# Mutating a minibinder against rat S100-A8

A histidine near the end of a helix marks one edge of a binding site on rat Protein S100-A8. From there, a strip of leucines, valines and an isoleucine runs across the surface, bordered by charged side chains.

Target sequence: MATELEKALSNVIEVYHNYSGIKGNHHALYRDDFRKMVTTECPQFVQNKNTESLFKELDVNSDNAINFEEFLVLVIRVGVAAHKDSHKE

Starting minibinder, 94 residues: SVEEKFERFEEAYIRILKRAKRRGEPDSEPKLIATDIMAKLVVLLMVGSISEYEAFIEELREIEREYGGRSPELRELIEVAIEILKALKEEAEQ

Co-folded model of the target and the binder:
């Protein structure tokens, strides 16, 4: 039986895979696919942000694509923003 | 704040990613462990419970004992993750 954590991780992985292509042996989320993903999956998070700036910030290894580790940085930023909105201080 | 702690966590994580790239070690043990921690923390932020926060704190302490001496960056990441989980637990108890 999959744990709640395993189910949530599977959903996160599925989103990344749905928008990414293949680069060598790994998935890669290219610039145009990144824009589609964030506007579709995180519309409230990106409504007041420059998605090109965000892409460049997340592309830590500067290979013009977002790998899974860099995608996780995005996911945590989205989660923190949602958490902040639910806990006004 | 929880937000400030997550910023410190992100910085530590990015340093681990950059170190792995610089060293030509894309599957370094610190990076693999850090990525697992990041993924679990993301999920716990969104759907975690007090008992899950407590369980992960204990897991993180074990990881720190086993691997913390090998990677200062991983040790820092783990310590910040524990701070985050304690803060989330405290919020949930209010």
């Amino acid at each position: 039986m999959a744990t709640e954590l395993e189910k949530a991780l599977s959903n996160v992985i599925e989103v990344y895979h749905n928008y990414s292509g293949i680069k060598g042996n790994h998935h890669a989320l290219y610039r145009d696919d990144f824009r589609k993903m964030v506007t579709t999956e995180c519309p409230q998070f990106v409504q007041n942000k420059n998605t090109e700036s965000l892409f460049k910030e997340l592309d830590v290894n500067s290979d013009n694509a977002i790998n899974f580790e860099e995608f996780l940085v995005l996911v945590i930023r989205v989660g923190v923003a949602a958490h902040k909105d639910s806990h006004k201080e | 704040s929880v937000e400030e702690k997550f910023e410190r966590f992100e910085e530590a994580y990015i340093r681990i990613l950059k170190r792995a790239k610089r060293r030509g070690e894309p599957d370094s043990e610190p990076k693999l462990i850090a990525t697992d921690i990041m993924a679990k923390l993301v999920v716990l932020l969104m759907v975690g419970s007090i008992s899950e926060y407590e369980a992960f704190i204990e897991e993180l302490r074990e990881i720190e004992r086993e691997y913390g001496g090998r990677s200062p960056e991983l040790r820092e990441l783990i310590e910040v993750a524990i701070e985050i989980l304690k803060a989330l637990k405290e919020e949930a108890e209010q």

All structures and changes in binding described here came from computation, not experiment. The binder lay against the site mainly through its first two helices. Each variant was made from, and compared with, the best design so far, called the parent.

## 1. Glu91 to Arg

Glu91, in the binder's fourth helix, formed a hydrogen bond with the target's His83. With arginine in its place, predicted binding was weaker, and the starting design remained the parent. The variant could not be positioned reliably on the target. A carboxylate can accept a hydrogen bond from histidine, whereas arginine's side chain is a donor, so the mutation probably removed a useful partner for His83.

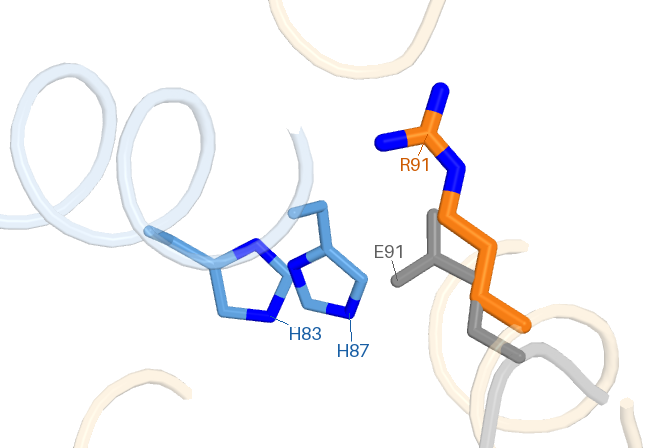
Glu91 to Arg beside His83 and His87, with the old side chain in gray, the new one in orange and target residues in blue. Dashes in these pictures mark polar contacts in a single prediction; the text follows the consensus of the predictions, so the two can differ.

## 2. Leu45 to Glu and Leu88 to Ile

The binder's Leu45, in helix 2, rested against the target's Gly79, Val80 and His83, while Leu88, in helix 4, only grazed His83. The double mutant came out far behind in the prediction and was dropped. It yielded no dependable pose. Pressing a charge against a largely nonpolar surface is a plausible cause, although the change at position 88 may have contributed.

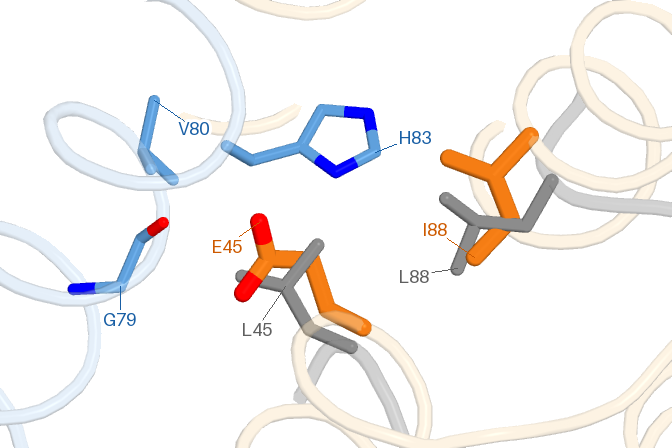
Leu45 to Glu and Leu88 to Ile, with the target's Gly79, Val80 and His83.

## 3. Glu3 to Arg and Glu10 to Gln

Both glutamates belonged to the binder's first helix. Glu3 touched the target's Val80 and formed a salt bridge with Lys84; Glu10 touched Val73 and formed one with Arg77. The calculation strongly disfavored this variant, and the parent stayed. Its placement was uncertain, but neither replacement could preserve a salt bridge, and arginine may have repelled Lys84. The separate cost of each mutation was unknown.

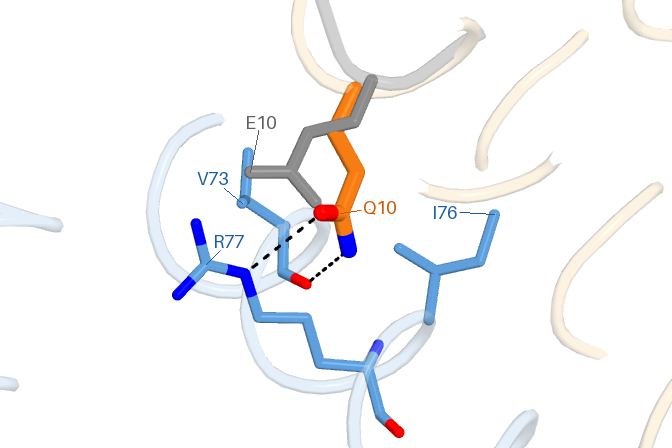
Glu10 to Gln, with the target's Val73, Ile76 and Arg77.

## 4. Ile14 to Phe and Glu91 to Lys

Ile14, in binder helix 1, leaned on Val60 in a target loop, and Glu91 held its hydrogen bond to His83. Predicted binding was much weaker, so neither mutation was kept. No trustworthy complex emerged. Lysine, like arginine, cannot accept the hydrogen bond, and the bulky phenylalanine may have added crowding, though it was never tried alone.

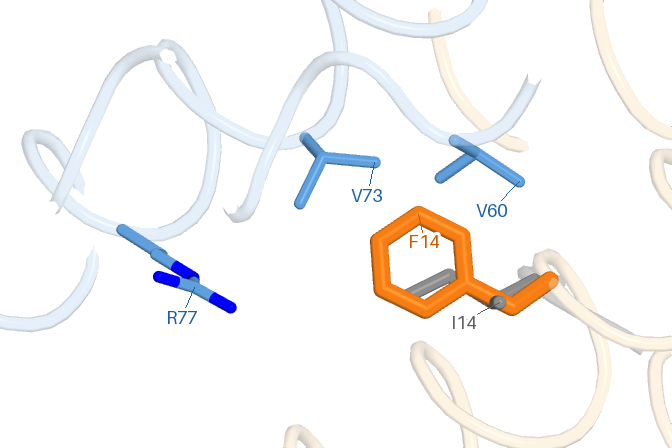
Ile14 to Phe, with the target's Val60, Val73 and Arg77.

## 5. Glu91 to Val

Here the binder's hydrogen-bonding partner for His83 became a small, uncharged residue. This variant fell behind the parent in the prediction and was set aside. Its pose was also unresolved. Since valine brings no positive charge, the simplest explanation covering all the replacements at position 91 was the loss of glutamate itself.

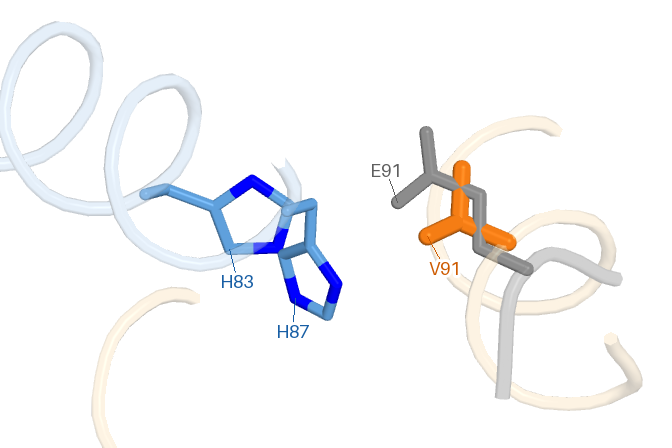
Glu91 to Val, with the target's His83 and His87.

## 6. Ala39 to Leu

Ala39, in binder helix 2, scarcely reached the target's Leu9 and Leu72. Predicted binding was stronger with leucine, and this variant became the parent. The longer side chain settled against Leu9, Phe68 and Leu72. It probably filled a hydrophobic hollow that alanine's methyl group had left mostly empty.

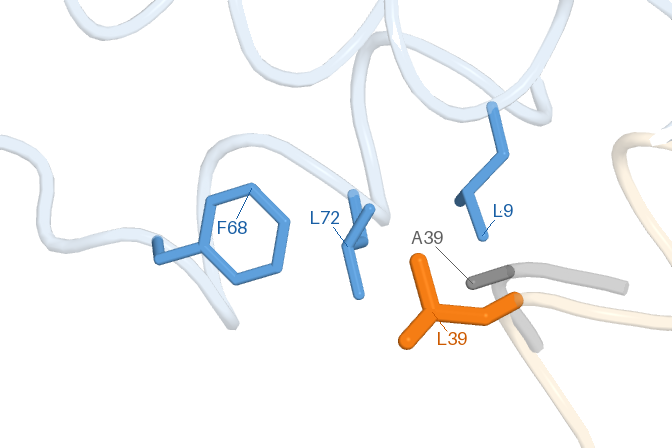
Ala39 to Leu, with the target's Leu9, Phe68 and Leu72.

## 7. Glu3 to Tyr and Lys21 to Arg

Near the start of binder helix 1, Glu3 met the target's Val80 and paired with Lys84. Farther along, Lys21 lay against Asn61 in the target loop. The calculation favored the double mutant, and both mutations were carried forward.

Tyr3 gave up the salt bridge but lay across Val80, His83 and Lys84, while Arg21 stayed against Asn61. Elsewhere, the binder's Tyr13 gained a hydrogen bond to the backbone of the target's Glu69, Phe9 lost contact with Ile76, and Ile14 with Val60. The broad aromatic ring may have suited its surroundings, but the gain could not be assigned to either mutation. The salt bridge to Lys84 was evidently dispensable in this combination.

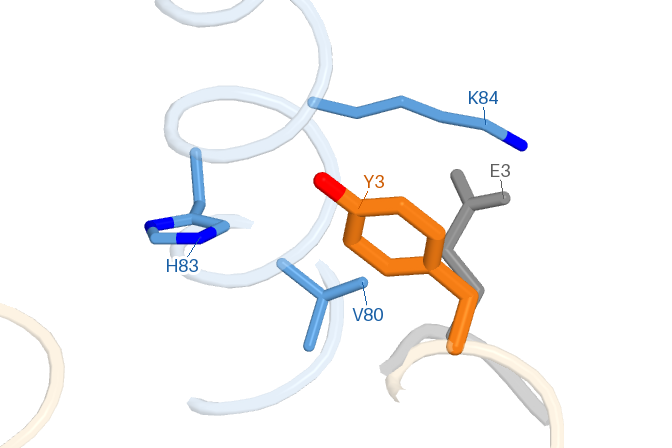
Glu3 to Tyr, with the target's Val80, His83 and Lys84.

## 8. Leu39 to Arg

The parent's Leu39 sat among the target's Leu9, Phe68 and Leu72. Arginine came out far behind in the prediction, so leucine stayed. Arg39 retained only the contact with Leu72, and the binder's Tyr13 lost its hydrogen bond to the Glu69 backbone. Together with the alanine result, this suggested that the hollow needed nonpolar bulk and had little to offer a charged group.

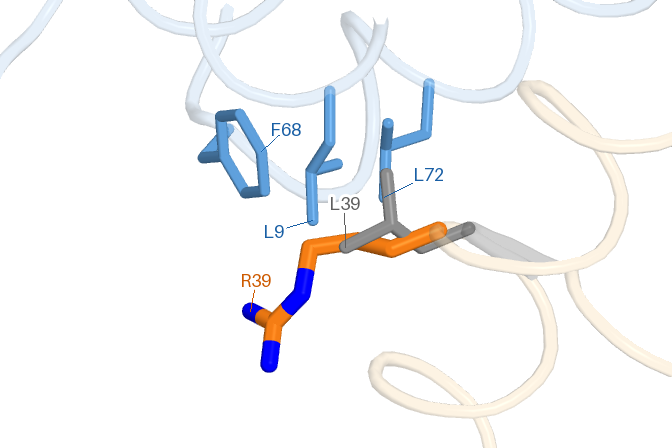
Leu39 to Arg, with the target's Leu9, Phe68 and Leu72.

## 9. Val47 to Pro

Val47, late in binder helix 2, touched the target's Leu5. Proline was disfavored by the calculation and was not adopted. It made no lasting target contact, and the interface shifted: the binder's Leu45 reached Ile76 and Met46 reached Ala8, while Thr35 left Glu69. Proline lacks the backbone amide hydrogen used in a helix, so local distortion may have compounded the lost contact.

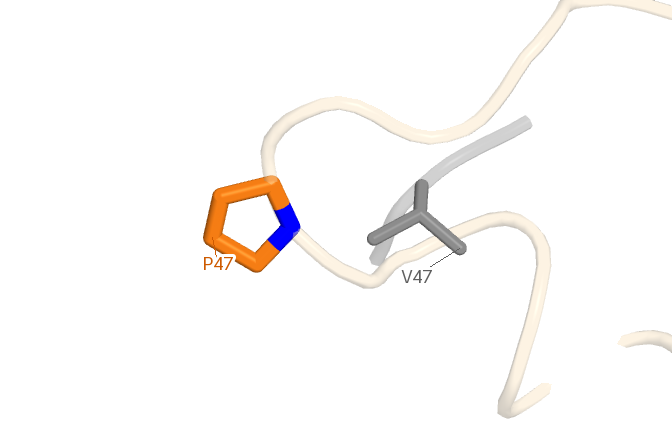
Val47 to Pro, with the old binder laid onto the new pose and no target residue near enough to draw.

## 10. Lys40 to Leu

Lys40, in binder helix 2, had no persistent contact with the target. The leucine variant came out ahead in the prediction and became the parent. Leu40 made no persistent contact either, although the binder's Val47 now reached the target's Glu4. The contacts did not really explain the gain; an indirect effect on how the binder's helices sat was one possibility.

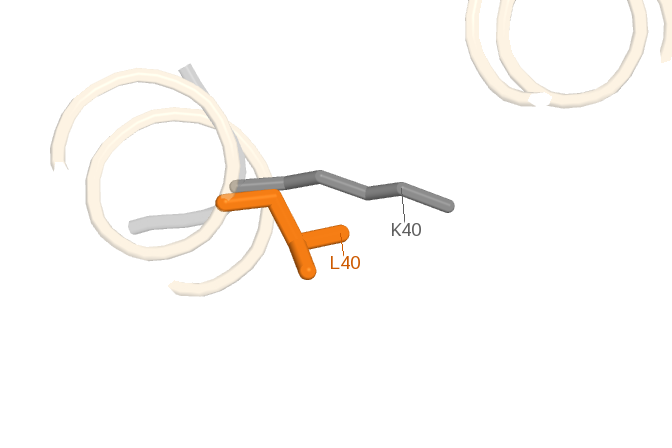
Lys40 to Leu, with no target residue near enough to draw.

## 11. Glu52 to Thr

Glu52, in binder helix 3, just brushed the target's Leu5. Predicted binding was essentially unchanged, and the parent was retained. Threonine brushed Leu5 in the same way, while the binder's Leu39 lost contact with Phe68. This peripheral position seemed to have little need of its charge.

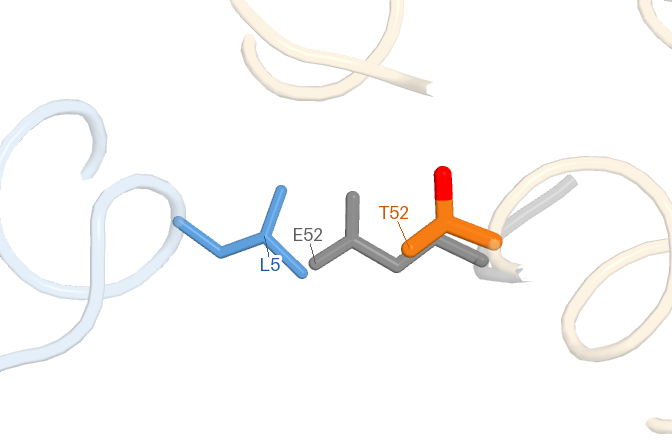
Glu52 to Thr, with the target's Leu5.

## 12. Val47 to Leu

In this parent, the binder's Val47 rested on the target's Glu4 and Leu5. Leucine gave weaker predicted binding, so valine stayed. Despite its greater size, Leu47 only skimmed Glu4 and Ala8, and the binder's Leu39 slipped away from Phe68. Both leucine and proline had lost the contact with Leu5, suggesting that valine's compact, branched shape mattered more than hydrophobicity alone.

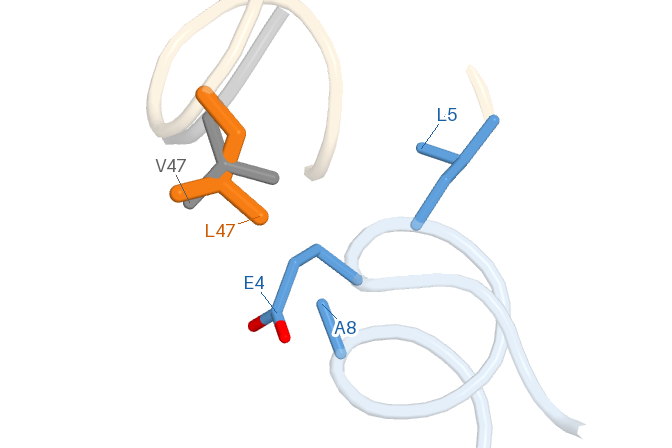
Val47 to Leu, with the target's Glu4, Leu5 and Ala8.

## 13. Glu25 to Pro

Glu25 sat in the loop between the binder's first two helices, without a steady target contact. The variant came out about level in the prediction and was not carried forward. Pro25 also stayed clear of the target, and loops often accommodate proline. The binder's Arg21 lost a hydrogen bond to the Asn61 backbone, and Lys31 lost its contact and salt bridge with Glu69, hinting that these interactions contributed little.

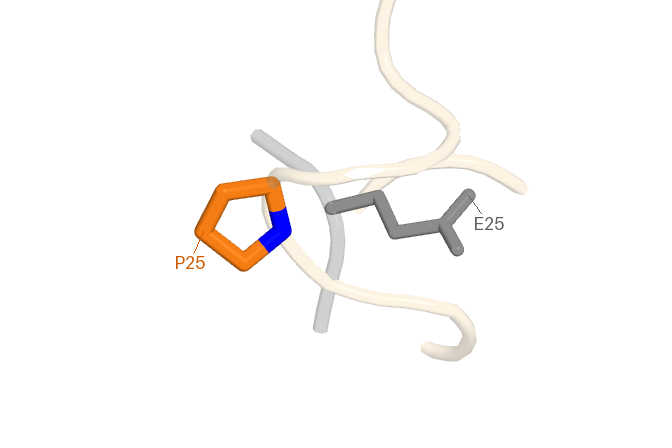
Glu25 to Pro, with no target residue near enough to draw.

## 14. Lys18 to Arg

Lys18, in binder helix 1, lay against the target's Val60. The calculation showed no clear preference, and lysine was kept. Arginine preserved the positive charge but touched Val60 only lightly, so close packing at this edge was probably of minor value.

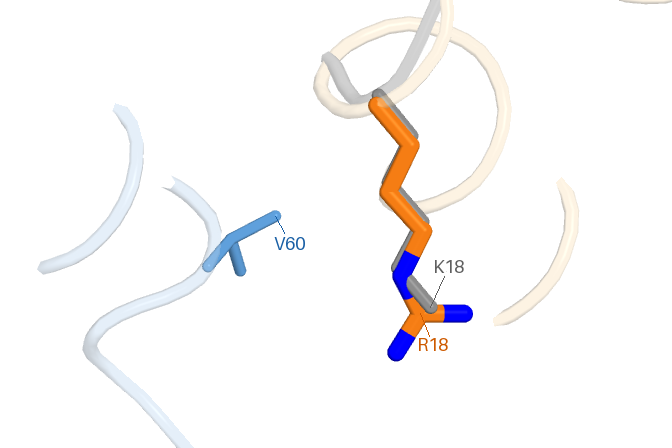
Lys18 to Arg, with the target's Val60.

## 15. Met38 to Ala and Glu52 to Thr

Met38, in binder helix 2, spread across the target's Leu72, Val73 and Ile76, while Glu52 grazed Leu5. Predicted binding was weaker for the pair, which was discarded.

Ala38 hardly reached Leu72 and Ile76, and Thr52 had no steady contact. The binder's Phe9 picked up Ile76 and Thr35 picked up Phe68, while Val47 lost Glu4. Because Glu52 to Thr alone had been neutral in the same parent, the likely cause was the removal of methionine from the middle of the hydrophobic strip.

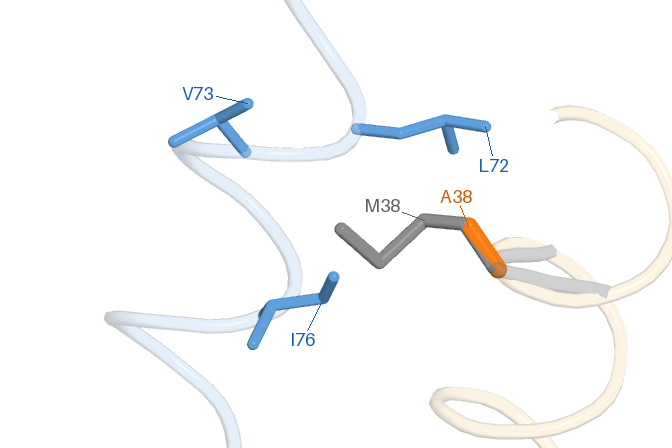
Met38 to Ala, with the target's Leu72, Val73 and Ile76.

## 16. Thr35 to Glu

Thr35, in binder helix 2, sat against the target's Glu69. Glutamate was heavily disfavored by the calculation, and threonine remained. Glu35 still touched Glu69, bringing negative charges close together. The binder's Leu39 also lost Phe68, and Val47 lost Glu4. Repulsion at close range was the most likely reason for the large penalty.

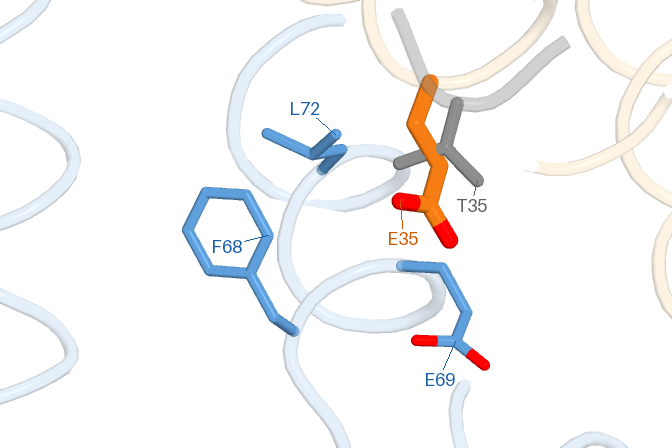
Thr35 to Glu, with the target's Phe68, Glu69 and Leu72.

## 17. Lys31 to Gln

Lys31, earlier in binder helix 2, lay against the target's Glu69 and formed a salt bridge with it. Predicted binding stayed about the same, and the parent was kept. Gln31 made only glancing contact with Glu69. As with the loop proline, losing this salt bridge cost little, perhaps because water can compete effectively for charges at the rim of an interface.

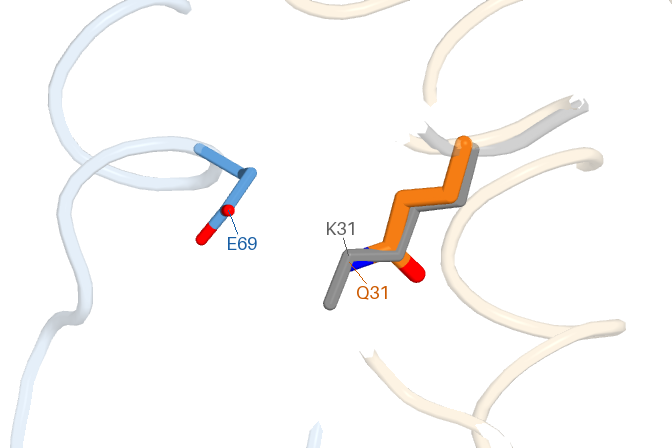
Lys31 to Gln, with the target's Glu69.

## What the predictions favor on S100-A8

The best design was variant 10, which combined Glu3 to Tyr, Lys21 to Arg, Ala39 to Leu and Lys40 to Leu. It came out far ahead of the starting design in the prediction, with a confidently modelled interface.

Final sequence: SVYEKFERFEEAYIRILKRARRRGEPDSEPKLIATDIMLLLVVLLMVGSISEYEAFIEELREIEREYGGRSPELRELIEVAIEILKALKEEAEQ

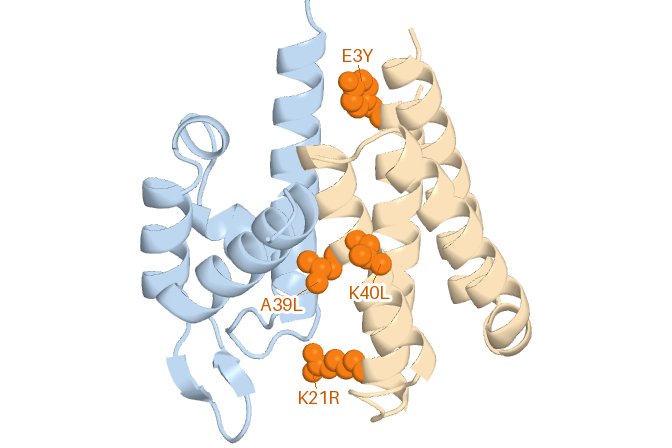
The final complex, with the target in pale blue, the binder in pale orange and side chains that differ from the start as orange spheres.

The predictions favor a hydrophobic core supplied by binder helix 2: leucine at 39 against the target's Leu9, Phe68 and Leu72, a long nonpolar side chain at 38 over Leu72, Val73 and Ile76, and a compact valine at 47 beside Leu5. The binder's Phe6, Val42, Val43 and Leu45 extend this surface, although none was mutated alone. Leucine at 40 is also favored, for no clear reason.

Around the core, the calculations favor glutamate at binder position 91 for the target's His83, the uncharged Thr35 beside Glu69, and Tyr3 and Arg21 as a pair. Glu10 is worth preserving opposite Arg77, though the evidence came from a double mutant. Binder positions 18, 25, 31 and 52 each tolerated the replacement tried.

The changes to avoid, by these predictions, are charge in the hydrophobic core, a shortened side chain at 38, proline or leucine at 47, loss of the hydrogen-bond acceptor at 91, and an acidic residue pressed against the target's Glu69.